Q: What is the target, and where does the binder sit?

A: It is a putative pterin-4-alpha-carbinolamine dehydratase from Gordonia, possibly just one domain of it. The site covers a helix, a neighbouring strand and nearby loops, and the binder is a 93-residue helical minibinder. All structures and binding effects here are computed predictions, not measurements.

Q: The target sequence is: MTDYRPEPLTDSDADAQTSGAWTVDGGMLVATYKPGNMVRGLEMVTAVAAAAEEANHHPDVDLRYPTVTYRLMTHSEGQLTSYDVALAQRIDAIAAEMEIPAG

The starting binder, our first parent, is: SLSPAEEEERILEALASFLGIARRRIEKYEENPDRYPEAAHAEIRRLYEEFKDRADDYEDAREAGAPIDVLRVKFEALVEAYMAFNEFSNQFN

Modelled complex:
């Protein structure tokens, strides 16, 4: 057991700390983005996967052209935590950098 | 917008990146055997090999000049294999 654990978050806290791209659904943070074509979708997922590796926290990814949907939850805690919000915010930054709209 | 050749290059670069990421994740499992059940090691490797095989199928078909509808089917299978690999590995985080 480590001395560090991520801050647990209620659905309301998680919603308040994430952009309008994200909603809480079924205890998970969920966002859908529209890359517009297959290549940009793959590039976004690749960039998100790299960021997730650095954070050691990973979203579920559903890439179905023309959209990609990310779902976040901290499985080891059985709930949403600050790790989920941090990665959601990082995904928002990646999307903004790539000019990929939510929707 | 990208030419067809530029688009192909970007797809292949992304696939190489996914394979690298997946390989590093397998290595984390192997380097931390006590963190994961033995059955999880077997399954993550099976999913990795499936993803690798689908990526090879796609790349081989593109090198062979396969028609676009064949490439689309293989690309979809590759994406599904990656998503399955990713979803399984997430269970332990």
């Amino acid at each position: 057991m480590t001395d560090y654990r991520p801050e647990p978050l209620t659905d309301s806290d998680a919603d308040a700390q994430t952009s309008g791209a994200w909603t809480v659904d079924g205890g998970m943070l969920v966002a859908t983005y529209k890359p517009g074509n297959m290549v940009r979708g793959l590039e976004m997922v690749t960039a998100v996967a790299a960021a997730a590796e650095e954070a050691n926290h990973h979203p579920d990814v559903d890439l179905r052209y023309p959209t990609v949907t990310y779902r976040l939850m901290t499985h080891s805690e059985g709930q949403l935590t600050s790790y989920d919000v941090a990665l959601a915010q990082r995904i928002d930054a990646i999307a903004a950098e790539m000019e990929i709209p939510a929707g | 917008s990208l030419s067809p050749a530029e688009e192909e290059e970007r797809i292949l670069e992304a696939l190489a990146s996914f394979l690298g990421i997946a390989r590093r994740r397998i290595e984390k499992y192997e380097e931390n055997p006590d963190r994961y059940p033995e059955a999880a090691h077997a399954e993550i490797r099976r999913l990795y090999e499936e993803f690798k095989d689908r990526a090879d199928d796609y790349e081989d078909a593109r090198e062979a000049g396969a028609p676009i509808d064949v490439l689309r089917v293989k690309f979809e299978a590759l994406v599904e294999a990656y998503m399955a690999f990713n979803e399984f590995s997430n269970q332990f985080n």

Each candidate edits the parent, meaning the best binder so far. What does R10→N, in helix 1, do?

A: It is predicted to be damaging. The binder's R10 forms a salt bridge with target E43. Asparagine still hydrogen-bonds to E43 and rests against target V39, but a neutral amide is probably a poor substitute for a positive charge.

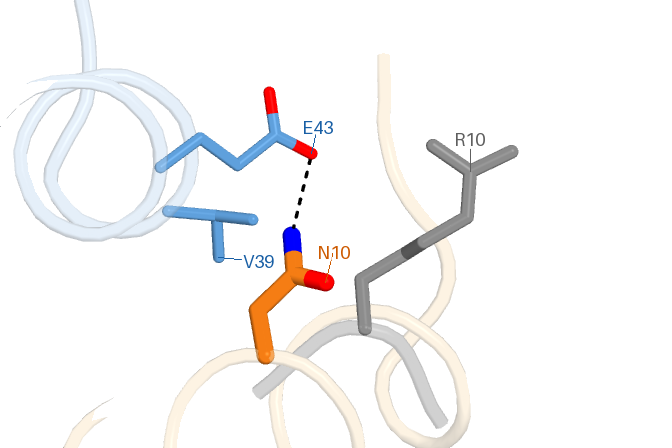
R10→N beside V39 and E43, with the old side chain gray, the new one orange and target residues blue. Dashes in these pictures mark polar contacts in a single prediction; a bond that most other predictions lack is treated as absent in the text.

Q: What about N90→D, in helix 3?

A: The modelled interaction gets much weaker, and the binder has no reliable placement. Its N90 lies against target H58 and hydrogen-bonds to target D60 and the P59 backbone. Aspartate keeps the shape but cannot donate those bonds, and it would likely repel D60.

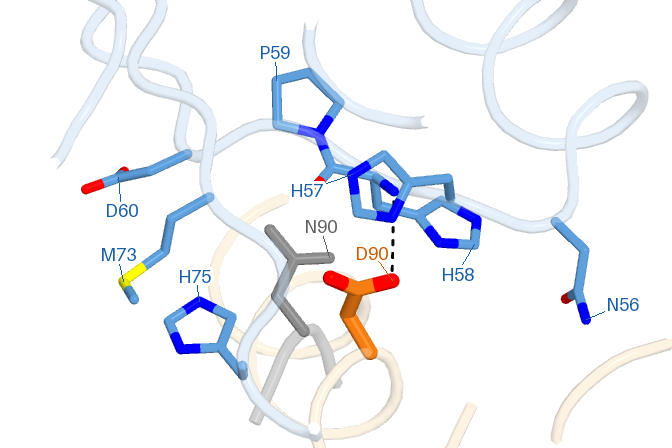
N90→D near target H58, P59 and D60.

Q: And N86→A, a turn earlier?

A: That candidate comes out behind in the prediction. The binder's N86 hydrogen-bonds to the backbone of target P59, whereas alanine only leans on target H58. The binder shifts, and its A14 and F18 leave target L42, so the bond may help hold it in register.

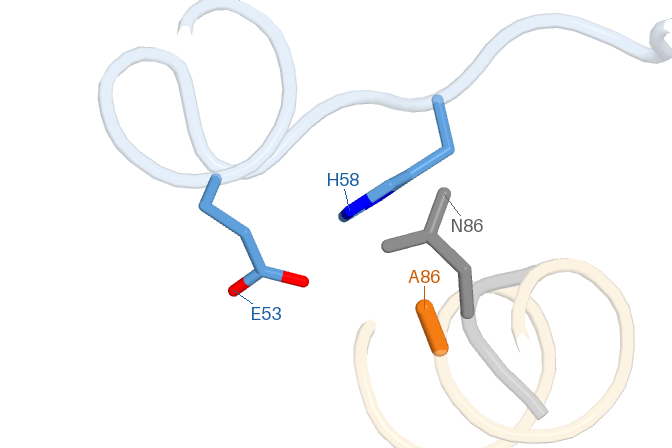
N86→A near target E53 and H58, with the parent overlaid on the new pose.

Q: How does R25→M, in helix 1, fare together with N90→E?

A: The pair is predicted to be strongly deleterious, leaving the binding mode uncertain. The binder's R25 pairs with target E53 and touches target H58. Methionine removes that charge, while glutamate brings an acid toward target D60. Either could be responsible.

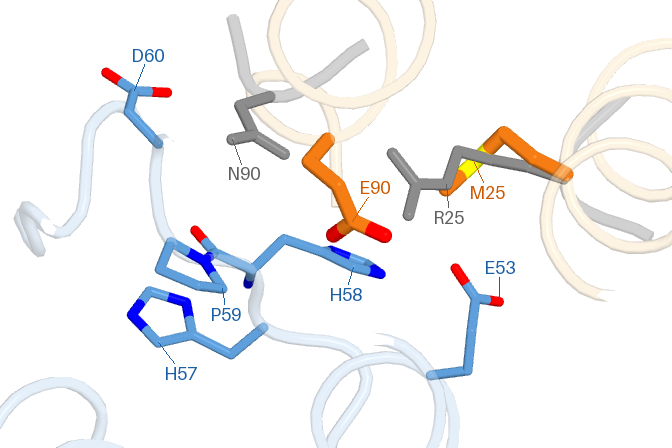
R25→M and N90→E near target E53, H58 and D60, placed on the parent's pose.

Q: What happens with F18→A, in helix 1?

A: It is predicted to be neutral. The binder's F18 covers target L42, V45 and T46, while alanine just grazes T46. Binder A14 and I21 pick up contacts with target E43 and A50, respectively, which may compensate. The parent stays unchanged.

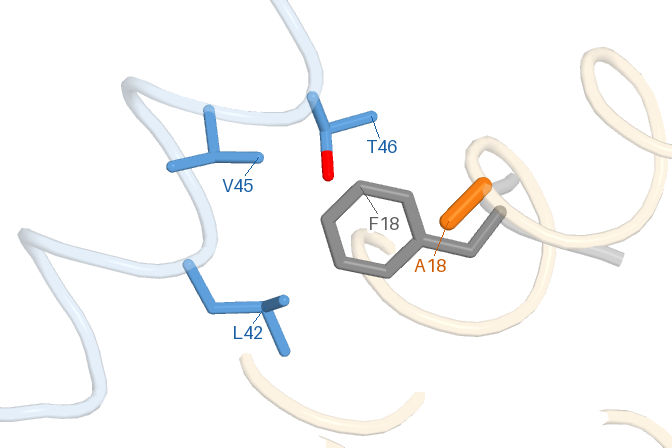
F18→A facing target L42, V45 and T46.

Q: And the binder's A39→S, in helix 2, with P67→S, in a loop?

A: This candidate comes out ahead in the prediction and becomes the parent. Neither position touches the target steadily, before or after. Elsewhere, binder L2 and E7 gain contact with target V39 and M38, while binder I11 and F18 lose some packing. These changes don't explain the gain, and neither serine can be credited alone.

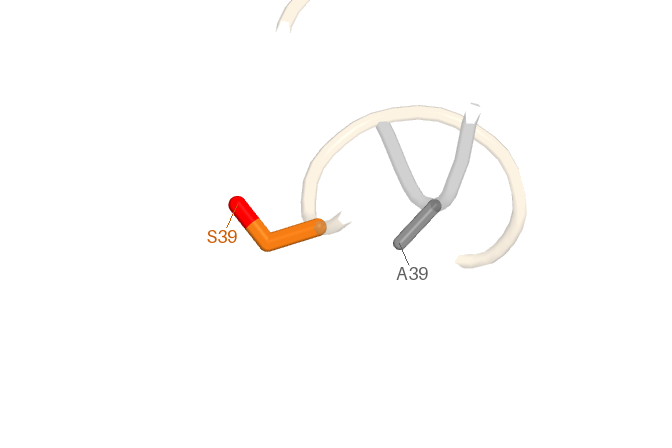
A39→S, with the parent overlaid on the new pose and no target residue close enough to draw.

Q: What does R24→F do in helix 1?

A: It is predicted to be severely damaging, with no convincing complex. In this parent, the binder's R24 makes a salt bridge to target E53. An aromatic ring cannot replace that pairing and probably suits this polar spot badly.

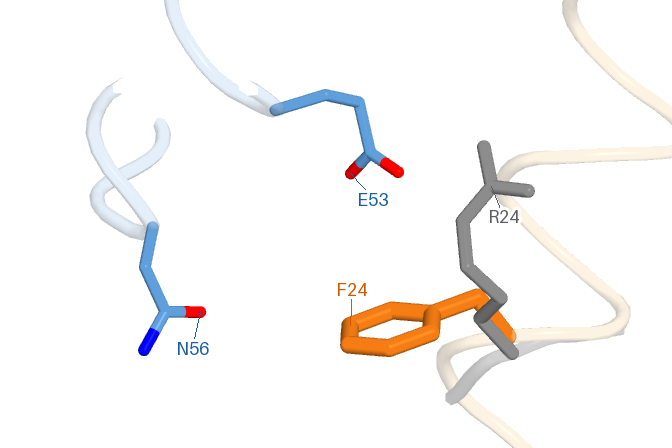
R24→F near target E53 and N56, placed on the parent's pose.

Q: How about R25→Q with N90→S?

A: The candidate falls far behind in the prediction and has no dependable pose. The binder's R25 now only brushes target H58, but its N90 hydrogen-bonds to target D60 and the H58 backbone. That makes the serine the likelier cause, though this pair cannot separate them.

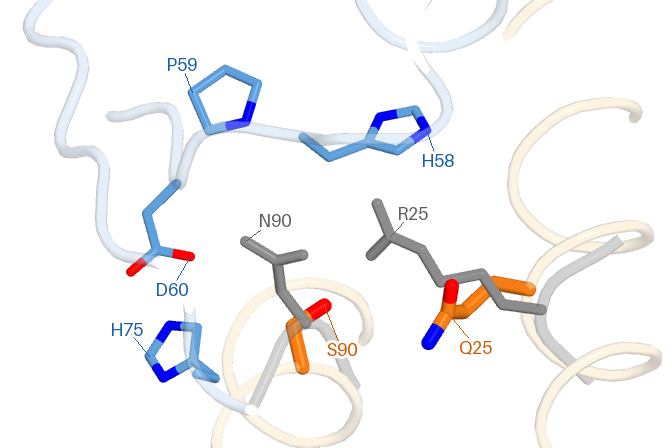
R25→Q and N90→S near target H58, P59 and D60, placed on the parent's pose.

Q: What about N90→Q?

A: The modelled interaction weakens sharply, and the placement becomes unreliable. Glutamine keeps the amide but adds a carbon, which presumably puts it out of position for target H58 and D60.

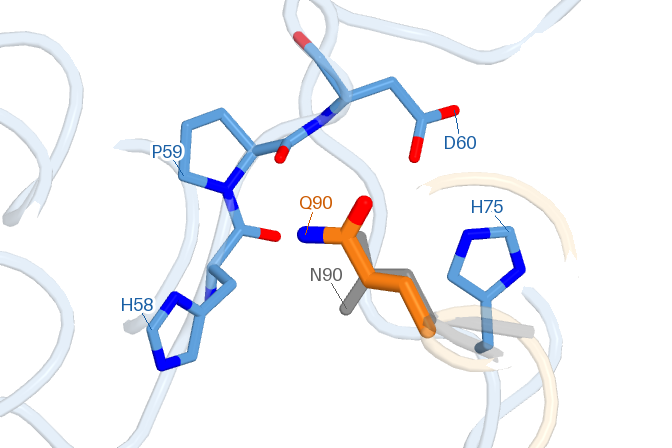
N90→Q near target H58, P59 and D60, placed on the parent's pose.

Q: And N90→S alone?

A: That is predicted to be highly deleterious, again without a trustworthy pose, so the collapse needs no edit at binder R25. Serine is probably too short to span target H58 and D60. Together, the substitutions suggest that this position needs both asparagine's length and its amide.

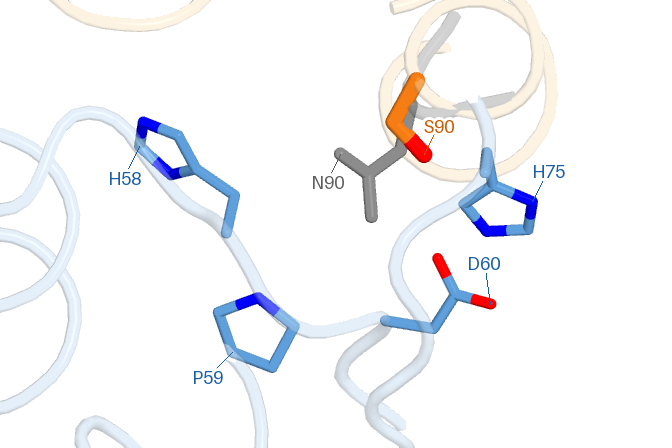
N90→S near target H58, P59 and D60, placed on the parent's pose.

Q: What does S89→L do in helix 3?

A: It is predicted to be advantageous and is carried forward. Neither side chain holds a steady target contact. The binder shifts, so that its I11 and F18 regain target V39 and L42 while its L2 and E7 leave V39. Leucine favors helices and may steady the one bearing binder N90, but the contacts don't establish that.

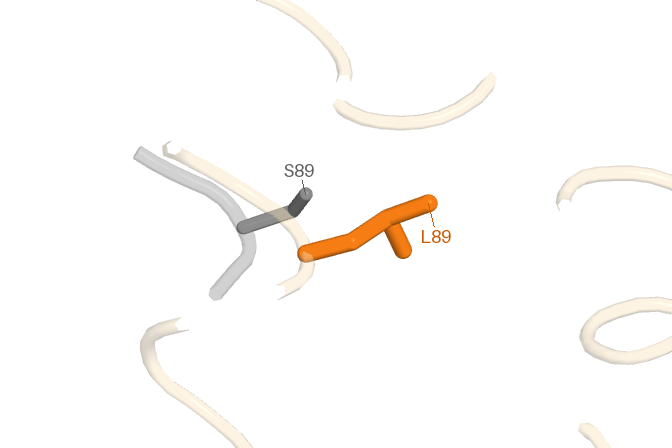
S89→L, with no target residue close enough to draw.

Q: And I11→L, in helix 1?

A: The modelled interaction gets stronger, making this the new parent. Isoleucine sits against target V39, whereas leucine lightly touches target M38, V39 and L42. Binder L2 and E7 return to V39, and binder R10 no longer crowds the like-charged target R40. Leucine's different branching may let the helix settle more comfortably.

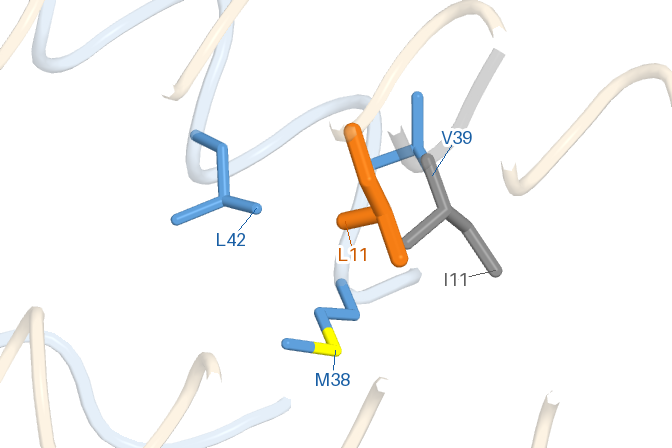
I11→L beside target M38, V39 and L42.

Q: What about Q91→N, near the binder's C-terminus?

A: It is predicted to be tolerated, with no real change, and is not kept. Both amides only skim target H75, so length seems to matter little here.

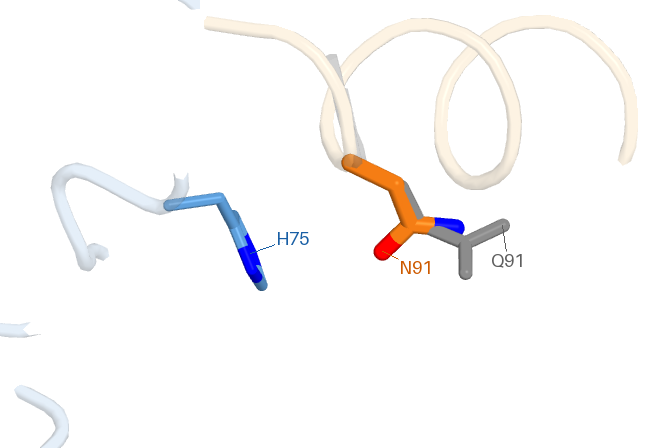
Q91→N beside target H75.

Q: How do R72→E and V79→L, both in helix 3, fare together?

A: They come out behind in the prediction. Binder position 72 touches target M38 with either charge. Leucine at 79 presses against target L42 and L63, which valine hardly reaches, while binder I21 loses target T46. Crowding or the charge reversal could be at fault; closer packing is no guarantee of improvement.

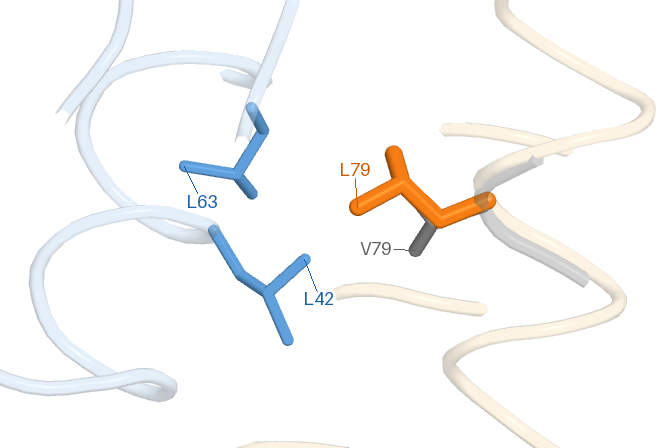
V79→L beside target L42 and L63.

Q: What happens with R10→K?

A: The prediction is essentially unchanged, and the parent keeps its arginine. Lysine preserves both the contact with target V39 and the salt bridge to target E43, suggesting that either long, positive side chain serves.

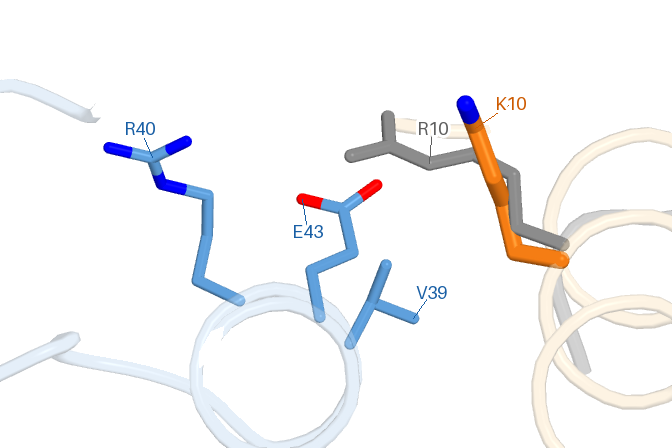
R10→K near target V39, R40 and E43.

Q: And R10→D?

A: The modelled interaction gets weaker. Aspartate still touches target V39, but loses the salt bridge and puts an acid near target E43. Taken with asparagine and lysine, this points to a preference for positive charge.

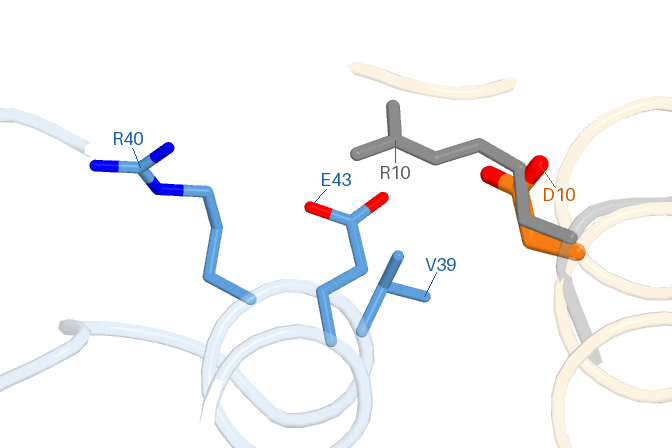
R10→D near target V39, R40 and E43.

Q: What does E7→Y do in helix 1?

A: It is predicted to be neutral and is not adopted. Glutamate and tyrosine both rest on target V39, so this contact appears to need neither the charge nor the ring.

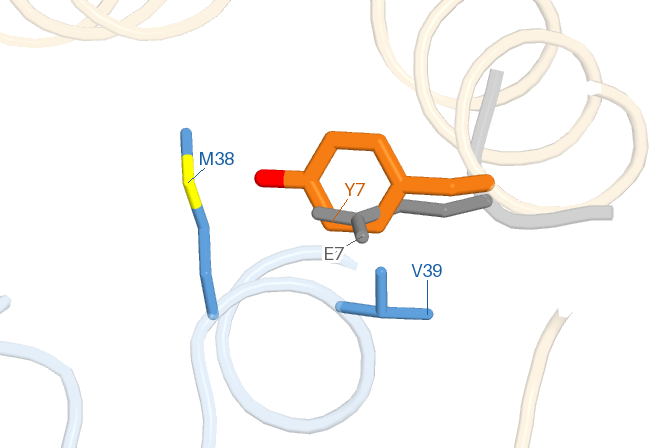
E7→Y near target M38 and V39.

Q: And R24→W with K28→E, both in helix 1?

A: The combination is predicted to be very damaging, with no credible placement. The binder's R24 lies against target E53, while its K28 forms a salt bridge to E53 and a hydrogen bond to target N56. Replacing them with a bulky ring and an acid likely spoils the charge match, though their separate shares are unknown.

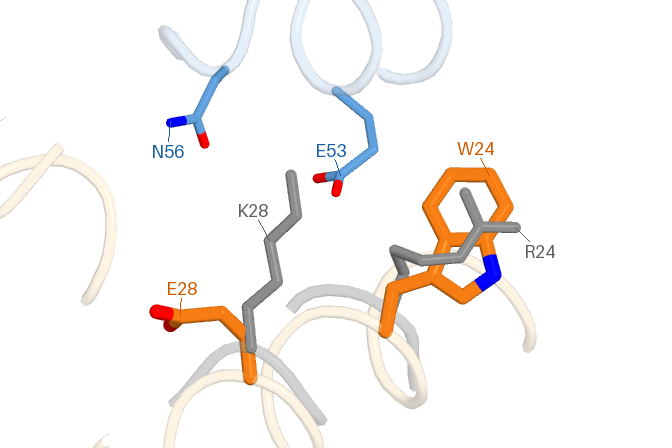
R24→W and K28→E near target E53 and N56, placed on the parent's pose.

Q: Which design is best overall?

A: The one carrying A39→S, P67→S, S89→L and I11→L. It comes out far ahead of the start in the prediction, with a confidently modelled interface.

Its sequence is: SLSPAEEEERLLEALASFLGIARRRIEKYEENPDRYPESAHAEIRRLYEEFKDRADDYEDAREAGASIDVLRVKFEALVEAYMAFNEFLNQFN

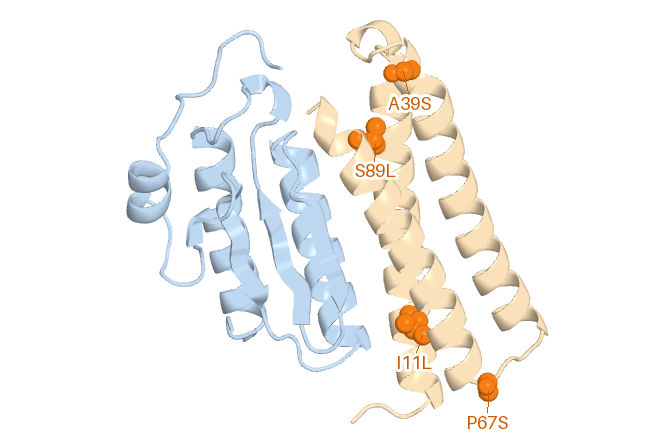
The final complex, with the target pale blue, the binder pale orange and side chains that differ from the start as orange spheres.

Q: So what does this target want from a binder?

A: The predictions favor asparagine at binder positions 86 and 90, hydrogen-bonding to the target's H58–D60 stretch. Position 90 is the strictest: aspartate, glutamine and serine each fare very badly alone. They also favor arginine or lysine at binder 10 for target E43, and keeping binder R24 and K28 by target E53, though K28 is never changed alone.

Against target M38, V39 and L42, leucine is preferred to isoleucine at binder 11. Binder F75 and M83 supply further nonpolar packing, on target M38 and L42 and on the V61–L63 strand, but go untested. Positions 7, 18 and 91 accept the substitutions tried, and residues off the interface can matter too, as L89 suggests.

The predictions argue against acids facing target E43 or D60, aromatic rings at binder 24, and removing the amides that grip the target's loop backbone.